Mutating a minibinder against 3-hydroxyacyl-[acyl-carrier-protein] dehydratase

The target is 3-hydroxyacyl-[acyl-carrier-protein] dehydratase from Bacteroidota.

Target sequence: MSIAKDILPYIPQRPPFVMVQTLERSDDSGAATQFTVMEDNILVADGYLKEPGLVENIAQTAAARIGYICKQENKPVPVGFIGAVQQLKINRLPAVGEMLETSIHIKNQVFNATIVDGAITINGDVIASCEMRIFVAG

Starting binder sequence: NIKTKLILLIAALFNALNPPARKFLLAEFKDIDPELGSRFEKAAEIAIKYAKGEITPEEYKEGRDEFREIYRELEKQ

The predicted pose of the binder on its target:
């Protein structure tokens, strides 16, 4: 059961920049989201969500975890940014109609930086993964 | 490689809502590929205006179509 059917309260992005749809899990170890690829998405071309969309999907999953924590503490959702992406592996691009199941796992937190492992699966098959460093303002 | 750098820059630009951060990322994009970076900048401005309610859905579709052409050019590299 999703913990948030609408992810917008937990991320700073707004349409057409949104690359996550529902928050499935958010805790001290990580987070998980779902996202169905739609034909009208700004990062879709020729029936597929392109590589930047996969990277942004992982980043917005990490942002949603931070946003969920902030909302529980009655704090504003902070602005974050991708500081680094390492070990990016993309096995295939998802087609329109496919649902991305994305998870992130917290590896380390140092000052205002969070380092995560992110992975995207479709029907149990990993289609992309990376290590990502996220910085949060404030 | 160059394609990977451009992919990561595009993702970071979609993540950046702060104008100074976006300006620096666009400059880096243009240093790598000036023509594609300029096209991306114009398309991104249209998408940002749409997010703010400043342009019509038809004007937004023009910017979205340009993103699709940009991604096709990246695939050729």
């Amino acid at each position: 059961m999703s913990i948030a059917k609408d992810i917008l309260p937990y991320i700073p992005q707004r349409p057409p920049f949104v690359m996550v749809q529902t928050l499935e899990r958010s805790d001290d170890s990580g987070a998980a989201t779902q996202f169905t690829v739609m034909e009208d998405n700004i990062l879709v071309a020729d029936g597929y969500l392109k590589e930047p969309g996969l990277v942004e999907n992982i980043a917005q999953t990490a942002a949603a975890r931070i946003g969920y924590i902030c909302k529980q503490e009655n704090k504003p959702v902070p602005v974050g940014f991708i500081g680094a992406v390492q070990q990016l592996k993309i096995n295939r691009l998802p087609a329109v109609g496919e649902m991305l199941e994305t998870s992130i796992h917290i590896k380390n937190q140092v000052f205002n930086a969070t380092i995560v492992d992110g992975a995207i699966t479709i029907n149990g098959d990993v289609i992309a993964s990376c290590e990502m460093r996220i910085f949060v303002a404030g | 490689n160059i394609k990977t750098k451009l992919i990561l820059l595009i993702a970071a630009l979609f993540n950046a809502l702060n104008p100074p951060a976006r300006k620096f990322l666009l400059a880096e994009f243009k240093d790598i590929d000036p023509e594609l970076g300029s096209r991306f900048e114009k398309a991104a401005e249209i998408a940002i205006k749409y997010a703010k309610g400043e342009i019509t859905p038809e004007e937004y579709k023009e910017g979205r179509d340009e993103f699709r052409e940009i991604y096709r050019e990246l695939e050729k590299q």

All structures and binding outcomes here are computed predictions, with no affinity measurements behind them.

Step 1. With the starting binder as the reference, what does the mutation F14L in helix 1 do?

Prediction: Predicted binding is about the same, and the reference is kept. Binder Phe14 lies against target Phe17, Met19, Ile42, Leu43 and Glu56, a largely hydrophobic patch. The smaller leucine reaches only Phe17 and Leu43 of that patch. New backbone hydrogen bonds from binder Asn15 to target Gln13 and Glu56 may offset the lost packing.

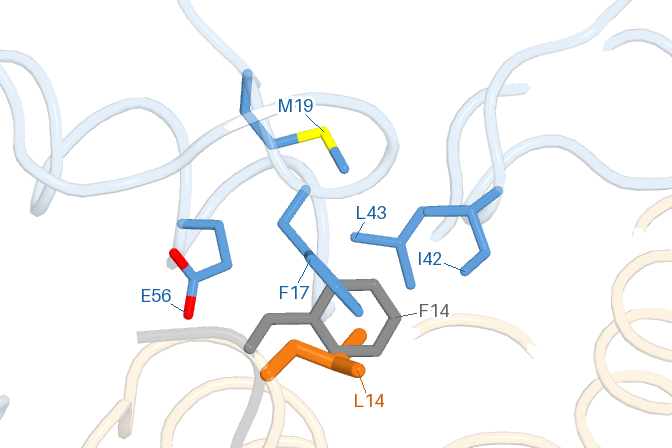
F14L beside target Phe17, Met19, Ile42, Leu43 and Glu56, with the old side chain gray, the new one orange and target residues blue. Throughout, dashed lines are the polar contacts of just the one model drawn; the discussion ignores those that don't recur across predictions.

Step 2. How does A11N/R64K, in helices 1 and 4, compare with the reference?

Prediction: Predicted binding is much weaker. Binder Ala11 rests on target Pro52 and Val55, whereas asparagine meets Ile82 instead, and binder Asn15 loses its hydrogen bond to target Glu56. Lysine at binder position 64 preserves the contact with target Ile42. A larger, polar group in a snug nonpolar spot seems the likelier cause, though the mutations are not tested separately.

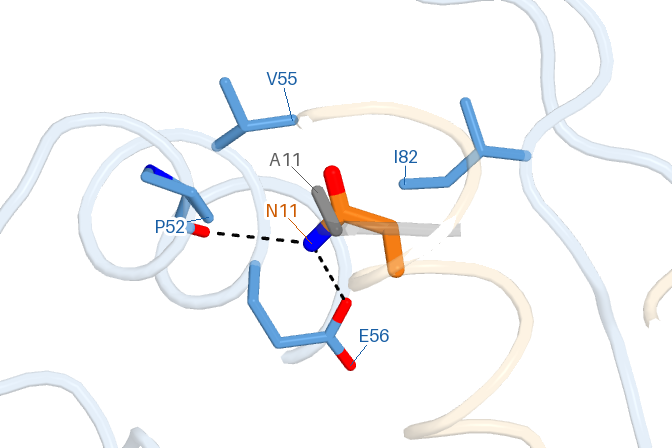
A11N with target Pro52, Val55, Glu56 and Ile82.

Step 3. What follows from L8A/R72Y, also in helices 1 and 4?

Prediction: The pair gives much weaker predicted binding. Binder Leu8 spans target Val55 and Val85, but alanine reaches only Val85. Binder Arg72 forms a salt bridge with target Asp46; tyrosine hydrogen-bonds to that aspartate and touches neighboring Ala45, but carries no charge. The reduced hydrophobic cover, the missing charge pair or both could be responsible.

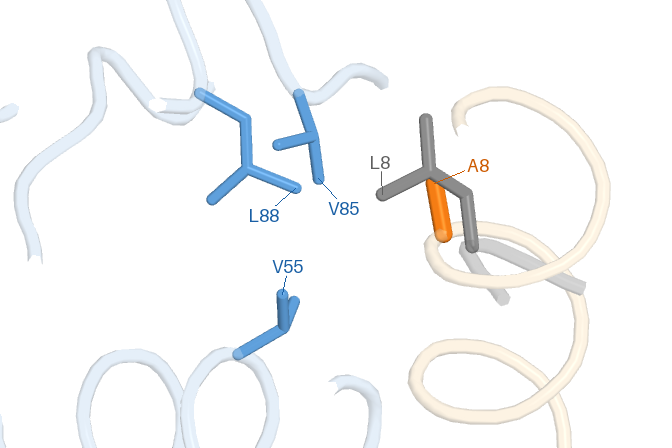
L8A with target Val55, Val85 and Leu88.

Step 4. What is the effect of A44G/Y71M, in helices 3 and 4?

Prediction: Predicted binding is stronger, and this design becomes the reference. Binder Met71 keeps the tyrosine's contacts with target Leu43 and Lys50 and adds Pro52. Binder Gly44 just grazes target Phe17, where alanine had no lasting contact. Elsewhere, binder Lys3 gains a salt bridge to target Glu51, and binder Leu74 meets target Pro52. Flexible methionine may let the helix settle more closely, but the gain can be assigned only to the pair.

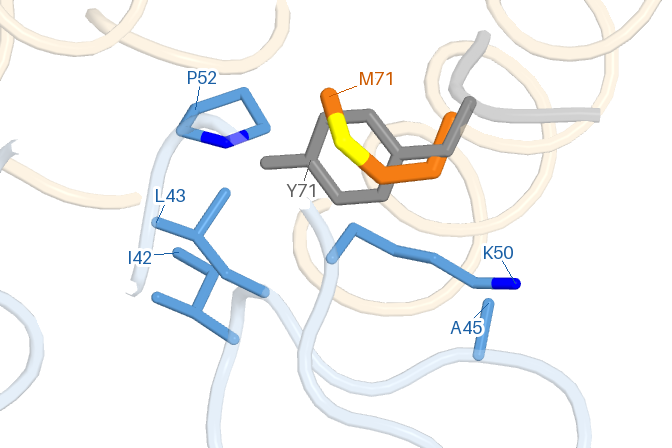
Y71M with target Ile42, Leu43, Ala45, Lys50 and Pro52.

Step 5. How does the new reference respond to L17G, in the loop after helix 1?

Prediction: Predicted binding becomes much weaker. Binder Leu17 leans on target Pro12, while glycine only brushes target Val79. Contacts along helix 1 also rearrange, and the salt bridge from binder Lys3 to target Glu51 disappears. Glycine removes a hydrophobic side chain and frees the backbone, which may unsettle the helix in this sequence.

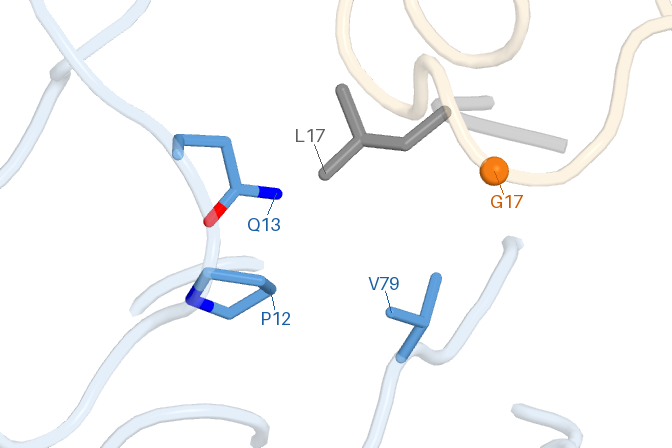
L17G with target Pro12, Gln13 and Val79.

Step 6. What happens with the combination F14L/L17G?

Prediction: There is little change in predicted binding, so the reference stays. Binder Leu14 holds target Phe17 and Leu43 but gives up Met19, Ile42 and Glu56, and binder Gly17 loses target Pro12. Binder Asn15 gains a backbone hydrogen bond to target Glu56, as in step 1. The cost of L17G appears to depend on its surroundings, although the contacts do not fully explain why F14L offsets it.

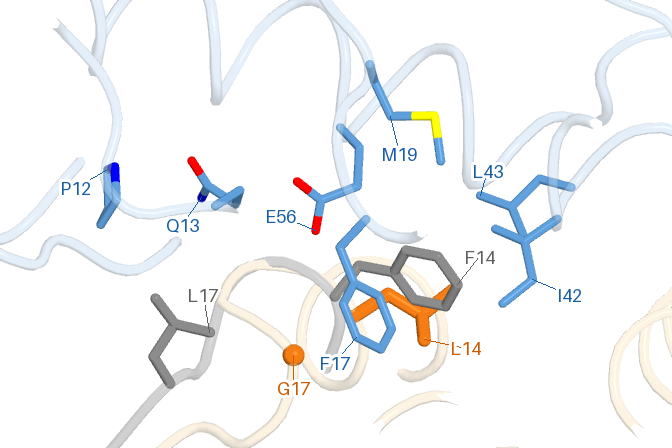
F14L/L17G with target Pro12, Gln13, Phe17, Met19, Ile42, Leu43 and Glu56.

Step 7. What does K5L do in helix 1?

Prediction: It makes predicted binding much weaker. Neither lysine nor leucine at binder position 5 has a persistent contact with the target, so there is no direct explanation. The helix may sit differently: binder Leu8 and Ala11 lose target Val55 as binder Ile7 picks it up, and binder Lys3 loses its salt bridge.

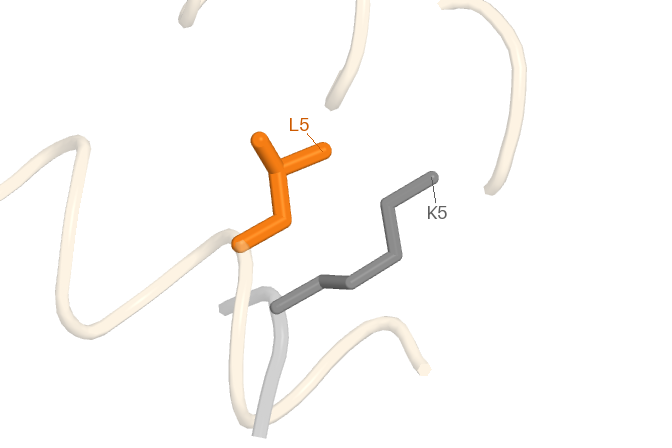
K5L, with no target residue near enough to be drawn.

Step 8. How does A11W, in the same helix, fare?

Prediction: Predicted binding is far weaker. In the reference, binder Ala11 touches target Val55, yet the much larger tryptophan finds no stable partner. Binder Ile7 also parts from target Glu51 and Pro52, and the salt bridge of binder Lys3 breaks. The indole ring probably cannot fit where a methyl group sat.

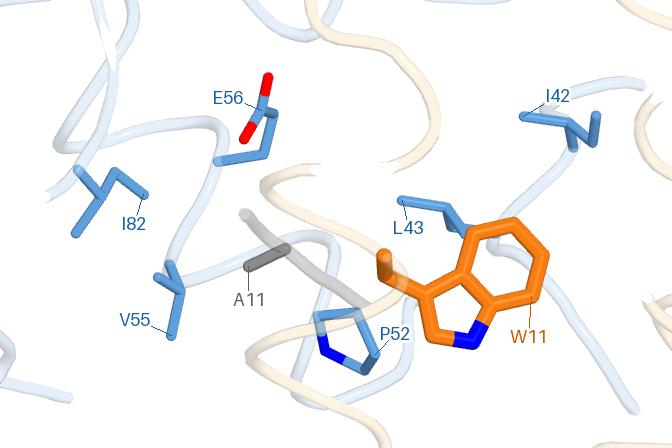
A11W with target Ile42, Leu43, Pro52, Val55, Glu56 and Ile82.

Step 9. What is the outcome of A11L?

Prediction: Here too, predicted binding is much weaker. Leucine extends beyond target Val55 to Pro52, Glu56 and Ile82, but binder Leu8, Asn15 and Leu74 lose target Val55, Ile82 and Pro52, respectively. Together with the asparagine and tryptophan variants, this suggests a size limit at binder position 11. A side chain can gain contacts of its own while displacing those of others.

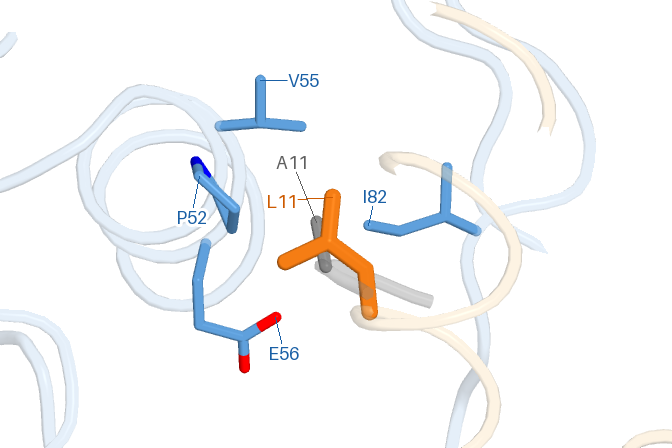
A11L with target Pro52, Val55, Glu56 and Ile82.

Step 10. What comes of E75Y, near the end of helix 4?

Prediction: The result is much weaker predicted binding. Binder Glu75 forms a salt bridge with target Lys50 while lying near the like charge of target Glu51. Tyrosine contacts both and hydrogen-bonds to Glu51, but cannot supply the bridge. Binder Lys3 also loses its own bridge, and binder Leu74 leaves target Pro52. These interactions seem to matter more than relief from the repulsion.

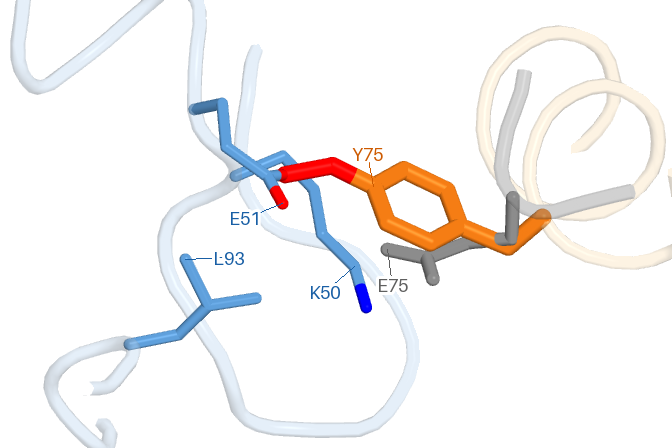
E75Y with target Lys50, Glu51 and Leu93.

Step 11. How does G63A, in helix 4, compare with the reference?

Prediction: It gives stronger predicted binding and joins A44G/Y71M in the reference. Neither residue at binder position 63 steadily touches the target. Binder Leu17 moves from target Pro12 to Phe17, and binder Arg64 leaves target Ile42, which does not clearly explain the gain. Alanine favors a helix more than glycine does, so it may steady the binder's own fold.

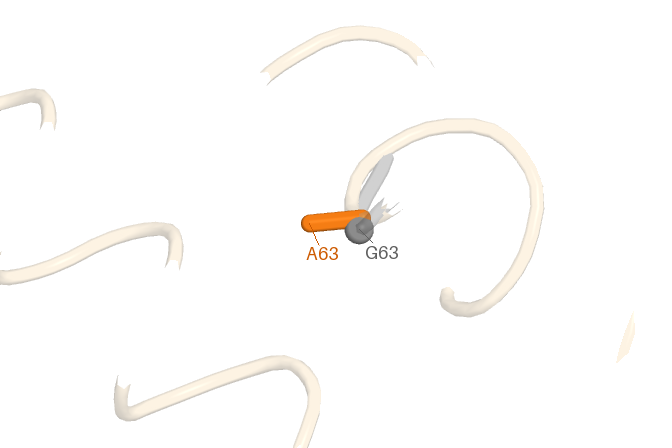
G63A, with no target residue close enough to show.

Step 12. What does A51V do in helix 3?

Prediction: Predicted binding turns much weaker. Valine touches target Phe17 just as binder Ala51 does, but binder Tyr50 loses target Pro16, binder Leu17 returns from target Phe17 to Pro12, and binder Phe14 loses a backbone hydrogen bond to target Gln13. Branched valine is bulkier and less suited to a helix, and may crowd this target loop.

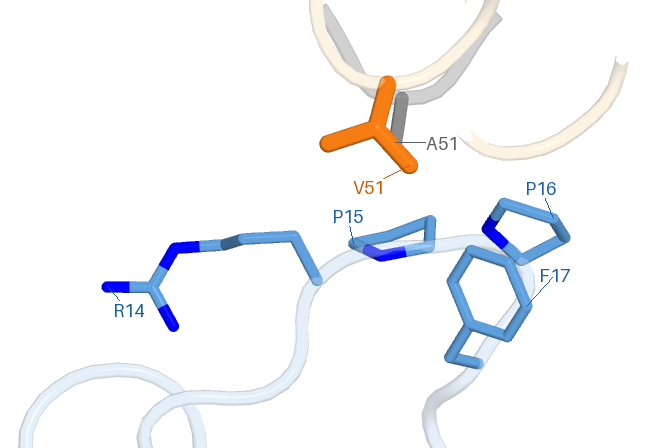
A51V with target Arg14, Pro15, Pro16 and Phe17.

Step 13. What follows from K3L/Y50F, in helices 1 and 3?

Prediction: Together they leave predicted binding much weaker. Leucine cannot replace the salt bridge from binder Lys3 to target Glu51 and finds no lasting contact. Binder Phe50 still lies against target Pro16, despite lacking the tyrosine hydroxyl. The lost charge pair is a plausible cause, but a role for the hydroxyl cannot be excluded.

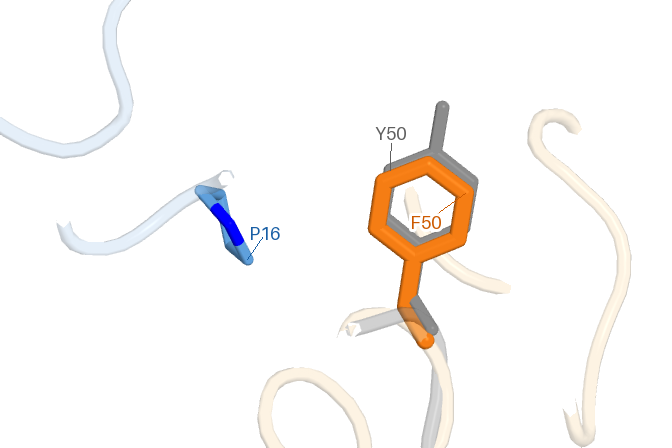
Y50F with target Pro16.

Step 14. What is the effect of N15I/L17M, in helix 1 and the following loop?

Prediction: Predicted binding is weaker. Binder Asn15 hydrogen-bonds to target Glu56, whereas isoleucine presses against target Glu56, Ala59, Phe81 and Ile82. Binder Met17 contacts target Val79 in place of Phe17. Covering a carboxylate with a nonpolar group while removing its partner may be costly, though either mutation could contribute.

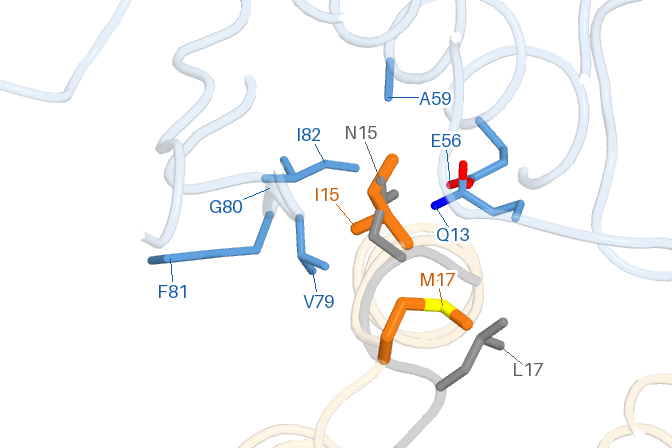
N15I/L17M with target Gln13, Glu56, Ala59, Val79, Gly80, Phe81 and Ile82.

Step 15. What does L17G do now that the reference carries G63A?

Prediction: Predicted binding is again much weaker. Binder Leu17 now rests on target Phe17, and glycine offers nothing in its place. The backbone hydrogen bond from binder Phe14 to target Gln13 also goes. Read with steps 5 and 6, this suggests that the loop leucine matters when binder position 14 is phenylalanine.

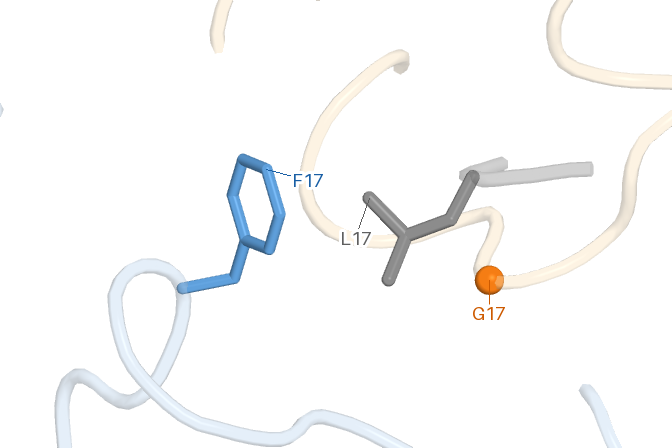
L17G with target Phe17.

Step 16. How does N18E, in the same loop, fare?

Prediction: Predicted binding is essentially unchanged, and the mutation is not carried forward. Neither asparagine nor glutamate has a regular partner on the target, which may be why the added charge is tolerated. Binder Phe14 loses its backbone hydrogen bond to target Gln13 here too, so that bond alone is unlikely to explain the earlier losses.

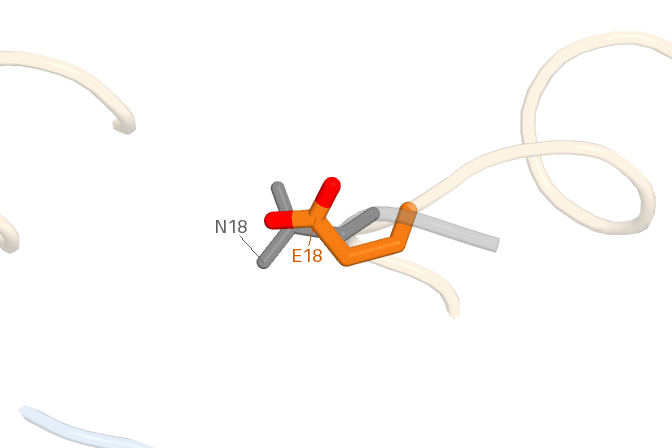
N18E, with no target residue within drawing range.

Step 17. What happens with K3H/A47F, in helices 1 and 3?

Prediction: Much weaker predicted binding results. Binder His3 touches target Leu88 instead of forming a salt bridge with Glu51. Binder Ala47 touches only target Phe17, while phenylalanine also reaches Pro16 and Ile42. The whole binder shifts, and its Ile7 and Leu8 lose contacts with the target helix. The ring may act as a wedge, but its effect cannot be separated from that of the lost bridge.

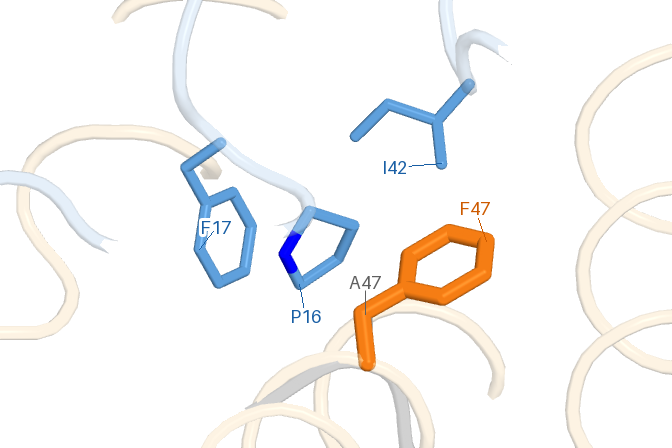
A47F with target Pro16, Phe17 and Ile42.

Step 18. What comes of L17M/M71F, in the loop and helix 4?

Prediction: This pair has weaker predicted binding. Binder Met17 loses the leucine's contact with target Phe17. Binder Phe71 keeps target Leu43, Lys50 and Pro52, but binder Leu74 loses its hold on that proline. A rigid ring may fit less well than methionine. However, L17M also appears in step 14 and could account for some or all of both declines.

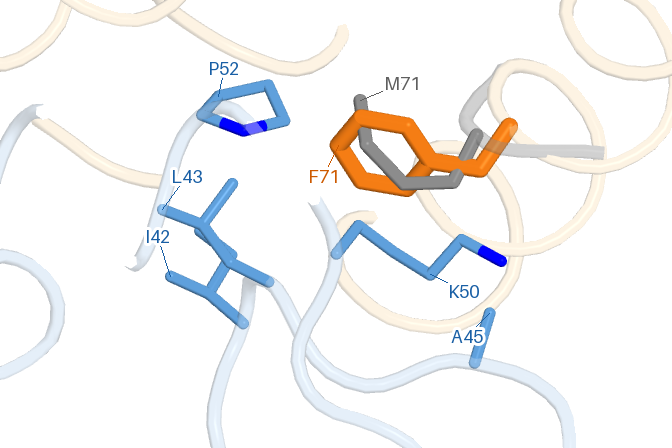
M71F with target Ile42, Leu43, Ala45, Lys50 and Pro52.

Step 19. What does N15S do in helix 1?

Prediction: Predicted binding stays about level, and the reference is kept. Serine preserves the hydrogen bond that binder Asn15 makes to target Glu56, while binder Leu17 moves from target Phe17 to Pro12. A small hydrogen-bond donor appears sufficient at binder position 15.

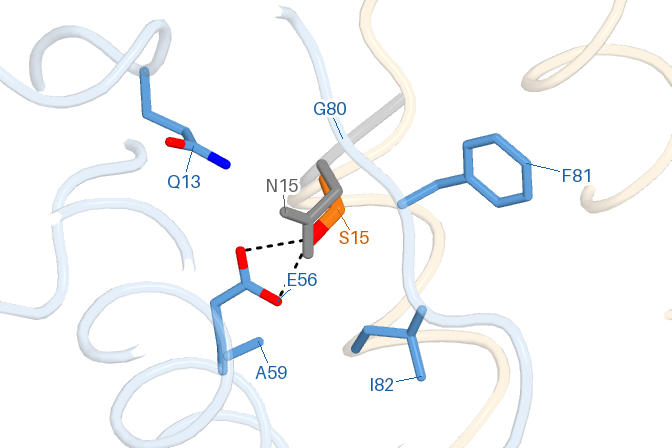
N15S with target Gln13, Glu56, Ala59, Gly80, Phe81 and Ile82.

The best design overall is the reference from step 11, carrying A44G/G63A/Y71M. Its predicted binding is much stronger than that of the starting binder, and its interface is modelled with confidence.

Final binder sequence: NIKTKLILLIAALFNALNPPARKFLLAEFKDIDPELGSRFEKAGEIAIKYAKGEITPEEYKEARDEFREIMRELEKQ

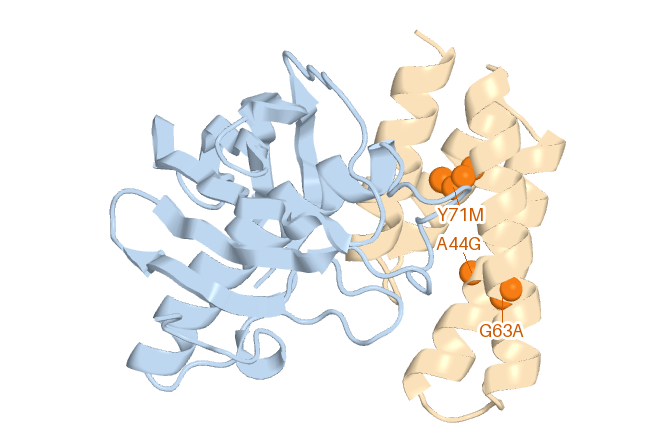
The whole final complex, with the target pale blue, the binder pale orange and the side chains that differ from the start as orange spheres.

The predictions favor a hydrophobic face on binder helix 1, with Ile7, Leu8, Ile10 and Ala11 covering target Pro52, Val55 and Val85. Binder position 14 accepts phenylalanine or leucine against target Phe17 and Leu43, and with phenylalanine there, leucine is favored at binder position 17. Position 15 suits a small donor, asparagine or serine, facing target Glu56. In binder helix 3, Ala47, Ile48, Tyr50 and Ala51 cradle target Pro16 and Phe17.

In binder helix 4, the predictions favor alanine at position 63 and methionine at 71, against target Leu43, Lys50 and Pro52, although the methionine's gain comes paired with A44G. Complementary charges border the hydrophobic center: binder Lys3, Arg68, Arg72 and Glu75 pair with target Glu51, Glu39, Asp46 and Lys50, respectively.

The predictions argue against larger side chains at binder positions 11 and 51, and possibly 47, against trading salt bridges for neutral contacts, and against leucine in place of binder Lys5. They favor small residues where the two proteins lie closest, with hydrophobic packing around them and the charge pairs left intact.